# Mutational analysis of a minibinder against an *Aquisalinus luteolus* RNA-binding protein

The target is an RNA-binding protein from *Aquisalinus luteolus*.

Target sequence: MLTDEQAAFWQRFCDATSHRGQPLDCDSFGGPDIADELLMLVLSGRKRATCSNACWVKKGFMPMPRRGGLAIVTDAANNPACVIRTEKVTIKPFRDVTVAFAWREGEGSRMLSDWKRGHRHFFHREALENGFAFRETDLCIFEEFTMIWQP

Starting minibinder: MEFEEGNFAKYKALKRKIRRNGRPAKEAGPEAAAAFAEAIDEVIARGNFTPAMVRSIREVLRRL

A model of the two together, with the target as the first chain:
């Protein structure tokens, strides 16, 4: 389901591309404080990947991405901004992240060491807030995507 | 890169739940809509959401 504005945006995408179907998700990258920054990275082509703790799919809090799936990316105020297509989904331990993936995600320095430090911290805090532990061997969803449309 | 505080995964999940269930509640009438809004307020009150997250959650409900 989408808000009226998000549904109108999706209809414009469908009309422009002859696409049939619904998006898998509609949200920002990050939370409200960083969403606009991450959106700008997506729109410029710099951000082309994202990483999540796989446990959230099992817990029912996150839809499973799939290759070919489409999503609407919003700004911090939930306004729809672009459509992305998932190109690759890899489920593997956090510690198995690659230099290439850190570069594709396009955030901060793009260096693997900085990527690991930041994501380790975030996943640890996220898990602790919810009463469980995050370990380097925990499965993550490594999603690579292409921005395919903006008005 | 900066990472936000608060219960990030549940924040996103709550917005999805509002989008899924909010319009049916409004269509069921004013009592159902009020009950849905109260349930959302209870989740917000018990969740560890930042003020910015709370504003975003309520914005989604408002824009349905």
């Amino acid at each position: 389901m989408l808000t009226d504005e998000q549904a109108a945006f999706w209809q414009r995408f469908c009309d422009a591309t002859s696409h049939r179907g619904q998006p898998l998700d509609c949200d920002s990258f990050g939370g409200p404080d960083i969403a606009d920054e991450l959106l700008m990275l997506v729109l410029s082509g710099r951000k082309r990947a994202t990483c999540s703790n796989a446990c959230w799919v099992k817990k029912g809090f996150m839809p499973m991405p799939r290759r070919g799936g489409l999503a609407i990316v919003t700004d911090a105020a939930n306004n729809p901004a672009c459509v992305i297509r998932t190109e690759k989904v890899t489920i593997k331990p956090f510690r198995d992240v690659t230099v290439a993936f850190a570069w594709r995600e396009g955030e901060g320095s793009r260096m693997l060491s900085d990527w690991k430090r930041g994501h380790r911290h975030f996943f640890h805090r996220e898990a602790l807030e919810n009463g469980f532990a995050f370990r380097e061997t925990d499965l993550c969803i490594f999603e690579e995507f292409t921005m395919i449309w903006q008005p | 890169m900066e990472f936000e505080e608060g219960n990030f995964a549940k924040y996103k999940a709550l917005k999805r739940k509002i989008r899924r269930n909010g319009r049916p509640a409004k269509e069921a009438g004013p009592e159902a809509a009020a009950a849905f809004a109260e349930a959302i307020d209870e989740v917000i009150a018990r969740g560890n959401f930042t003020p910015a997250m709370v504003r975003s959650i309520r914005e989604v409900l408002r824009r349905l």

All structures, and all judgements of whether a mutation strengthens, weakens or preserves binding, are computed rather than measured.

## 1. E2Q/F8V

Binder E2, in the N-terminal loop, rests against target I34, and F8, in helix 1, against target G30, G31 and F122. Versus the starting design, E2Q/F8V is predicted to bind better and becomes the reference.

V8 keeps the phenylalanine's partners, so a large ring appears unnecessary there. Q2 only grazes I34, and binder R19 loses its salt bridge to target D25. These contacts do not explain the gain.

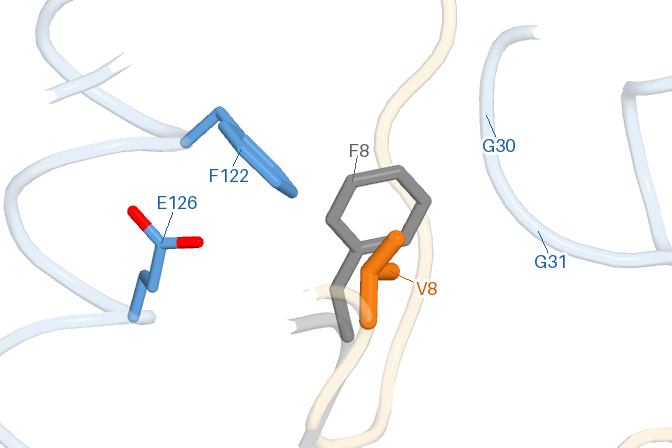
F8V beside target G30, G31, F122 and E126, with the old side chain gray, the new one orange and target residues blue. Here and below, any dashes link polar atoms that lie close in one sampled model; the discussion ignores those that don't recur across predictions.

## 2. K10L/K12E

In binder helix 1, K10 lies against target F61 and hydrogen-bonds to N130, while K12 touches target D27 and bonds to the S28 backbone. The predicted outcome of K10L/K12E is a large loss, and the reference stands.

No reliable pose emerges. Leucine cannot make the side-chain hydrogen bond, and glutamate would bring negative charge toward D27; either could be responsible.

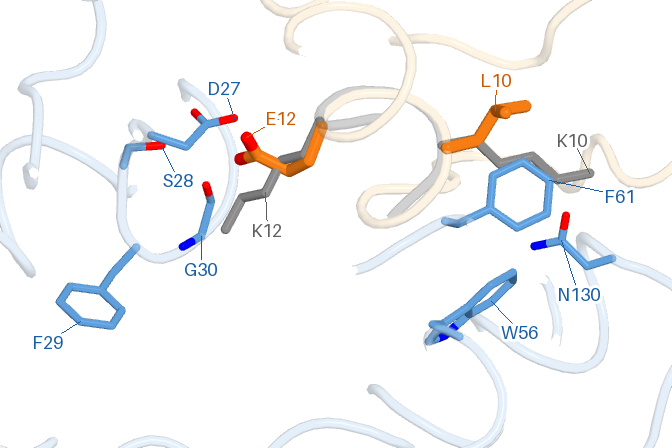
K10L/K12E overlaid on the reference pose, near target D27, S28, F61 and N130.

## 3. K10V/R63V

Binder K10, which contacts target F61 and N130, changes along with R63 in helix 3, which forms a salt bridge with target E5 and hydrogen bonds with N79 and the A77 backbone. The K10V/R63V variant's predicted binding falls far below the reference, and it is discarded.

The complex cannot be modelled with confidence. Short, nonpolar valines would presumably forfeit the polar contacts at both sites.

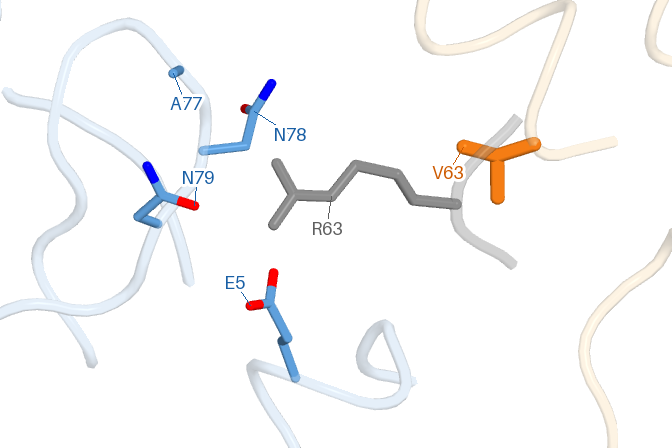
R63V overlaid on the reference pose, near target E5, A77, N78 and N79.

## 4. E5D/A52P

Binder E5, in the N-terminal loop, just brushes target R125, and A52 in helix 3 sits against target P32. The binder bearing E5D/A52P is expected to engage the target about as tightly as the reference, which is retained.

D5 forms a salt bridge with R125, and P52 keeps the P32 contact. The new ion pair may add little because charges near solvent are already well hydrated.

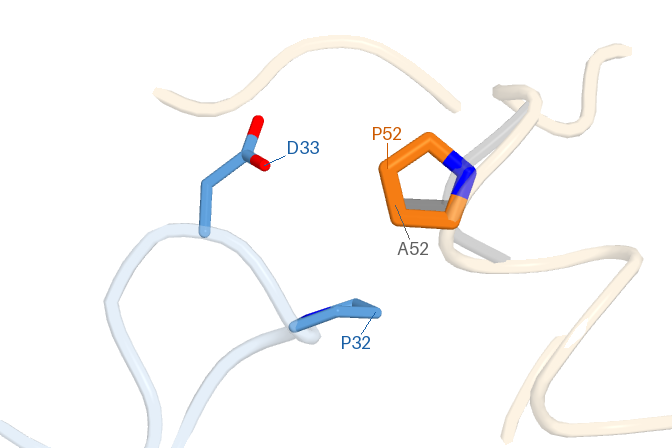
A52P beside target P32 and D33.

## 5. A13R/L64F

Binder A13 in helix 1 touches target F61, and the C-terminal L64 scarcely reaches target T3. For predicted binding, A13R/L64F is very harmful and is not kept.

R13 still meets F61, F64 lies against target L2 and T3, and other small contacts appear. However, binder K10 loses its hydrogen bond to target N130, and binder R19 leaves L2. The bulkier side chains may shift helix 1 out of its preferred position.

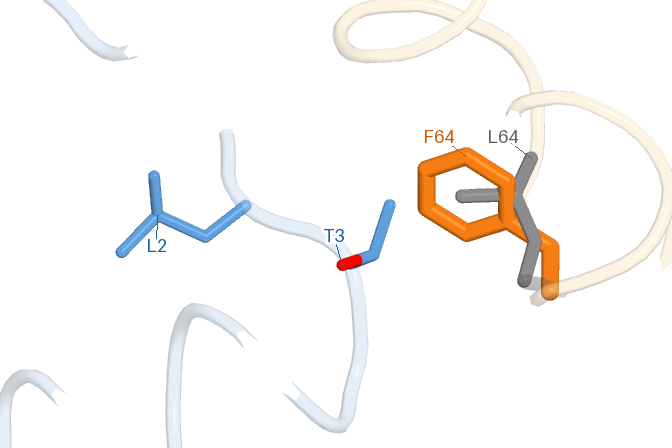
L64F beside target L2 and T3.

## 6. F3Y/R63K

Binder loop residue F3 lies against target G118, H121 and F122, while R63 engages target E5, A77 and N79. Versus the reference, F3Y/R63K is predicted to bind about equally well and is not adopted.

Y3 has no stable contact, and K63 keeps only the salt bridge to target E5. Binder E4 gains a backbone hydrogen bond to target R125. Unless this compensates, the F3 contacts and R63 hydrogen bonds seem dispensable.

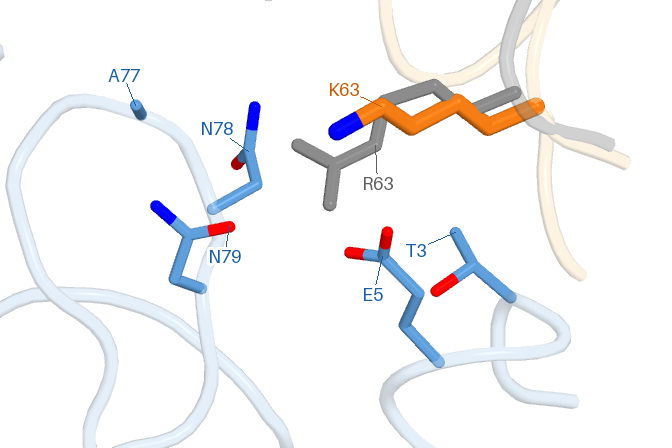
R63K near target E5, A77 and N79.

## 7. F3I/R16L

Binder F3, beside target G118, H121 and F122, changes together with R16 in helix 1, which pairs with target D25, bonds to the F61 backbone and touches P63. The computed outcome of F3I/R16L is a severe loss, leaving the reference unchanged.

No dependable pose is found. Since round 6 tolerates losing the F3 contacts, R16L is the likelier cause: leucine supplies neither charge nor a side-chain hydrogen-bond donor.

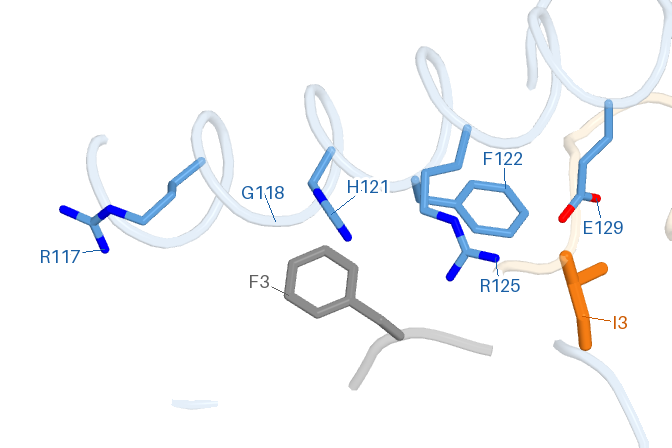
F3I overlaid on the reference pose, near target G118, H121 and F122.

## 8. E5Q/Y11R

Binder E5 makes glancing contact with target R125, and Y11 in helix 1 rests on target P32. The E5Q/Y11R variant is predicted to underperform the reference by a wide margin and is dropped.

Its placement on the target is uncertain. Aromatic rings pack well against proline, so a flexible, charged arginine may suit this site poorly, although E5Q could also contribute.

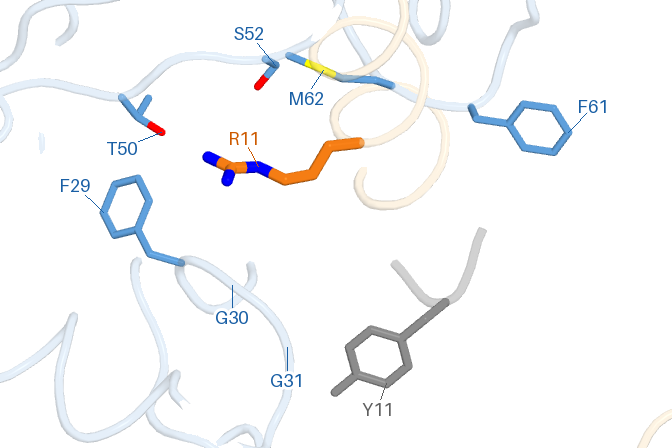
Y11R overlaid on the reference pose, near target F29, G30, G31 and F61.

## 9. G6Y/A9M

Binder G6, in the loop before helix 1, hardly touches target E129, and A9, in that helix, contacts target W56. The binder bearing G6Y/A9M is predicted to engage the target more tightly and becomes the reference.

Y6 hydrogen-bonds to target H121 and lies against F122, R125 and E129, while M9 reaches target M62 as well as W56. Binder E5 now contacts target G31 and D33, and binder E4 leaves I34. Both larger side chains plausibly bury surface that glycine and alanine leave uncovered.

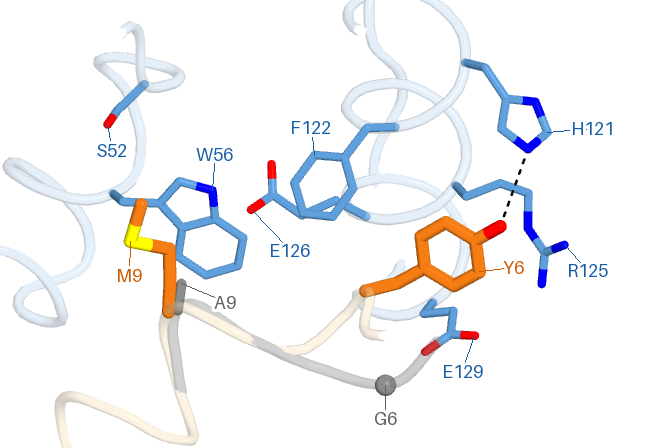
G6Y/A9M among target W56, H121, F122, R125 and E129.

## 10. R19A/R23Q

In binder helix 1, R19 bonds to the backbone of target M1 and C26 and lies along M1, L2 and T3; R23 pairs with target D4. For predicted binding, R19A/R23Q is harmful, so the reference remains.

A19 only skims M1, Q23 has no persistent partner, and binder R16 loses contact with target P63. The arginines probably help secure the target's N-terminus through their reach and charge.

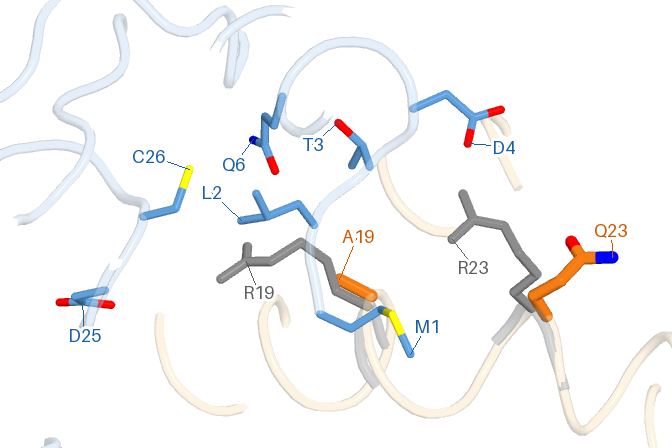
R19A/R23Q near target M1, L2, T3, D4 and C26.

## 11. K12M/S56L

Binder K12 contacts target D27 and the S28 backbone, and S56 in helix 3 hydrogen-bonds to target N78 through both side chain and backbone. Versus the reference, K12M/S56L is predicted to bind far worse and is set aside.

The modelled pose is unreliable. Methionine resembles lysine in length but lacks its amino group, and leucine replaces a small hydroxyl with bulk, so both sites probably lose polar interactions.

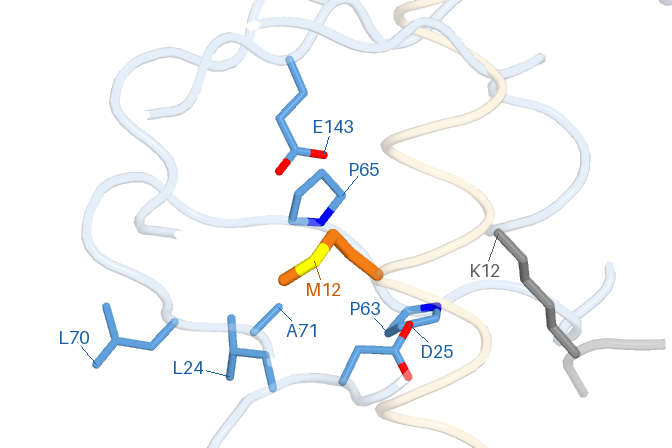
K12M overlaid on the reference pose, with target L24, D25, P63 and P65 drawn.

## 12. Y11F/K15T

Binder Y11 lies on target P32, and K15, a helical turn further on, forms a salt bridge with target D27 and a hydrogen bond with N78. The predicted outcome of Y11F/K15T is a large loss, and neither mutation is carried forward.

No trustworthy pose results. Phenylalanine preserves the ring, which points to the short, uncharged T15, but a role for the tyrosine hydroxyl cannot be excluded.

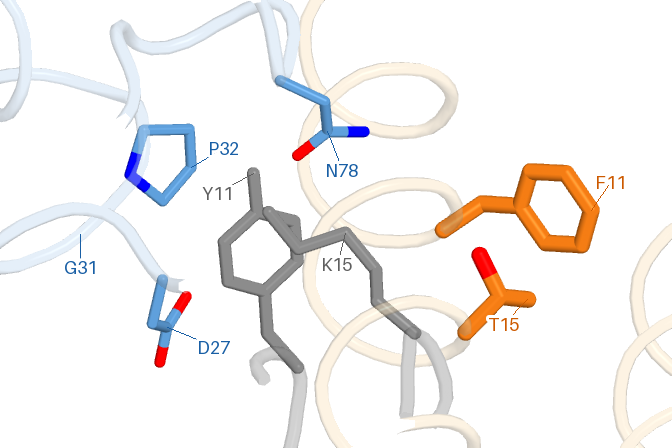
Y11F/K15T near target D27, G31, P32 and N78.

## 13. Y6G/R46K

Binder Y6 engages target H121, F122, R125 and E129, whereas R46 in helix 2 has no lasting target contact. The Y6G/R46K variant's predicted binding underperforms the reference, which is kept.

G6 barely reaches E129, and binder E4 displaces binder E5 at target G31. Because K46 is a conservative change that also lacks contacts, the loss most likely reflects removal of the tyrosine, supporting its contribution in round 9.

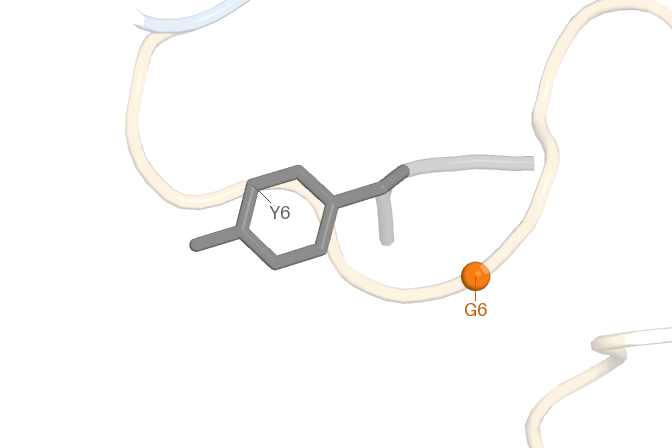
Y6G with the reference binder overlaid on the new pose and no target residue close enough to draw.

## 14. K10M/R16N

Binder K10 now lies against target W56, F61 and N130, hydrogen-bonding to the last, and R16 engages target D25, F61 and P63. The binder bearing K10M/R16N is expected to engage the target much less tightly, and the reference holds.

M10 retains only F61, and N16 makes no steady contact. Binder Y6 and V60 also leave target F122 and N78, respectively. New packing by binder F3, V8 and M9 apparently cannot replace the lost interactions, consistent with rounds 2, 3 and 7.

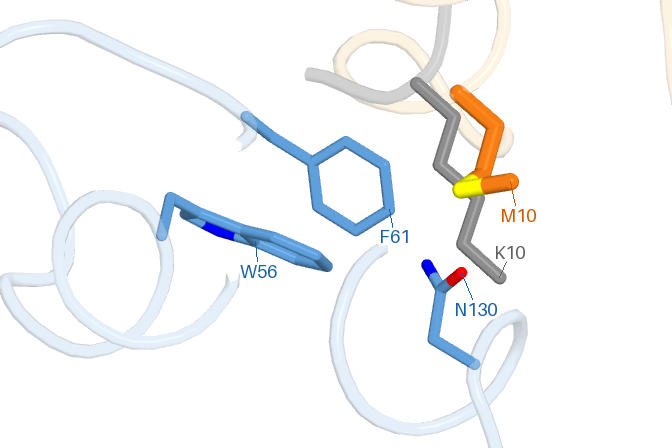
K10M near target W56, F61 and N130.

## 15. M9Q/K12T

Binder M9 rests against target W56 and M62, and K12 against target D27 and S28. For predicted binding, M9Q/K12T is strongly harmful and is rejected.

The binder has no well-defined pose. Glutamine brings a polar amide to a hydrophobic patch, and threonine lacks lysine's reach and charge. Large losses in rounds 2 and 11 also implicate K12, although it never changes alone.

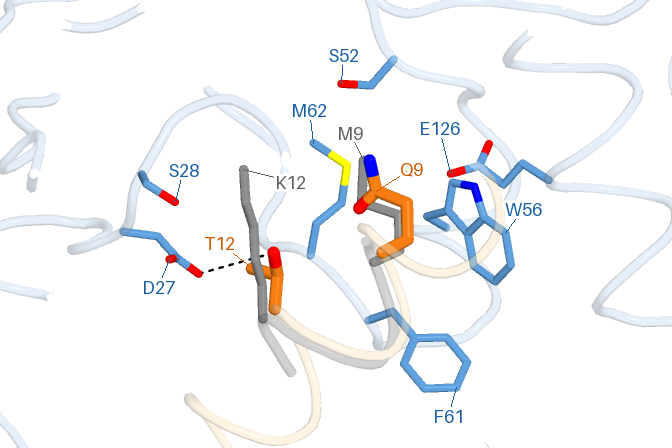
M9Q/K12T near target D27, S28, W56 and M62.

## 16. R23K/R63E

Binder R23 forms a salt bridge with target D4, while R63 pairs with target E5 and hydrogen-bonds to N79. Versus the reference, R23K/R63E is predicted to bind worse and is not adopted.

K23 preserves its salt bridge, but E63 places a negative charge beside target E5. Repulsion is the likely cause, in keeping with the tolerance of lysine there in round 6.

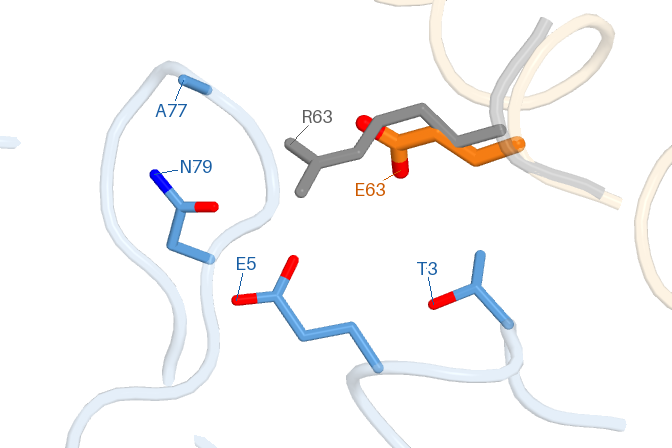
R63E near target T3, E5, A77 and N79.

## What the predictions favor

The best design is the round 9 reference, carrying E2Q/G6Y/F8V/A9M. Its interface is modelled with confidence, and it is predicted to bind far better than the starting design.

Final minibinder: MQFEEYNVMKYKALKRKIRRNGRPAKEAGPEAAAAFAEAIDEVIARGNFTPAMVRSIREVLRRL

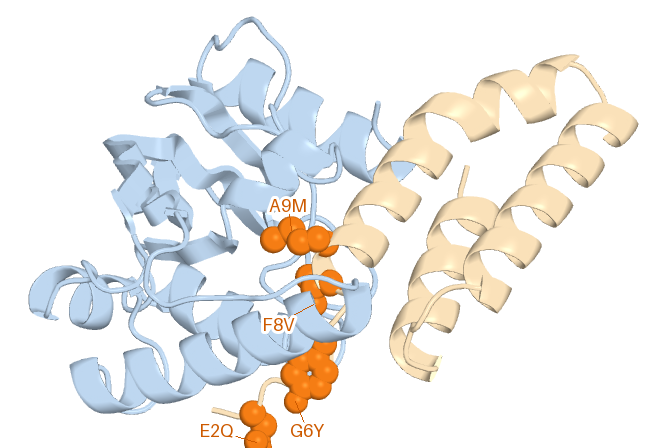
The final complex, with the target pale blue, the binder pale orange and side chains that differ from the start as orange spheres.

Because mutations come in pairs, preferences at single positions remain inferences. The predictions chiefly favor long, basic side chains along binder helix 1: K12 and K15 at target D27, R16 at D25, K10 at F61 and N130, and R19 and R23 along the target's N-terminus. In helix 3, they favor a small polar residue at position 56 for target N78, and arginine or lysine at 63 for target E5.

Around these polar contacts, the models favor tyrosine at binder position 6 against target H121, F122, R125 and E129, methionine at 9 against W56 and M62, and tyrosine at 11 on P32. Valine suffices at position 8. The changes to avoid are neutralizing or shortening the basic residues, placing acids opposite target D27 or E5, and enlarging binder positions 13 and 64 together.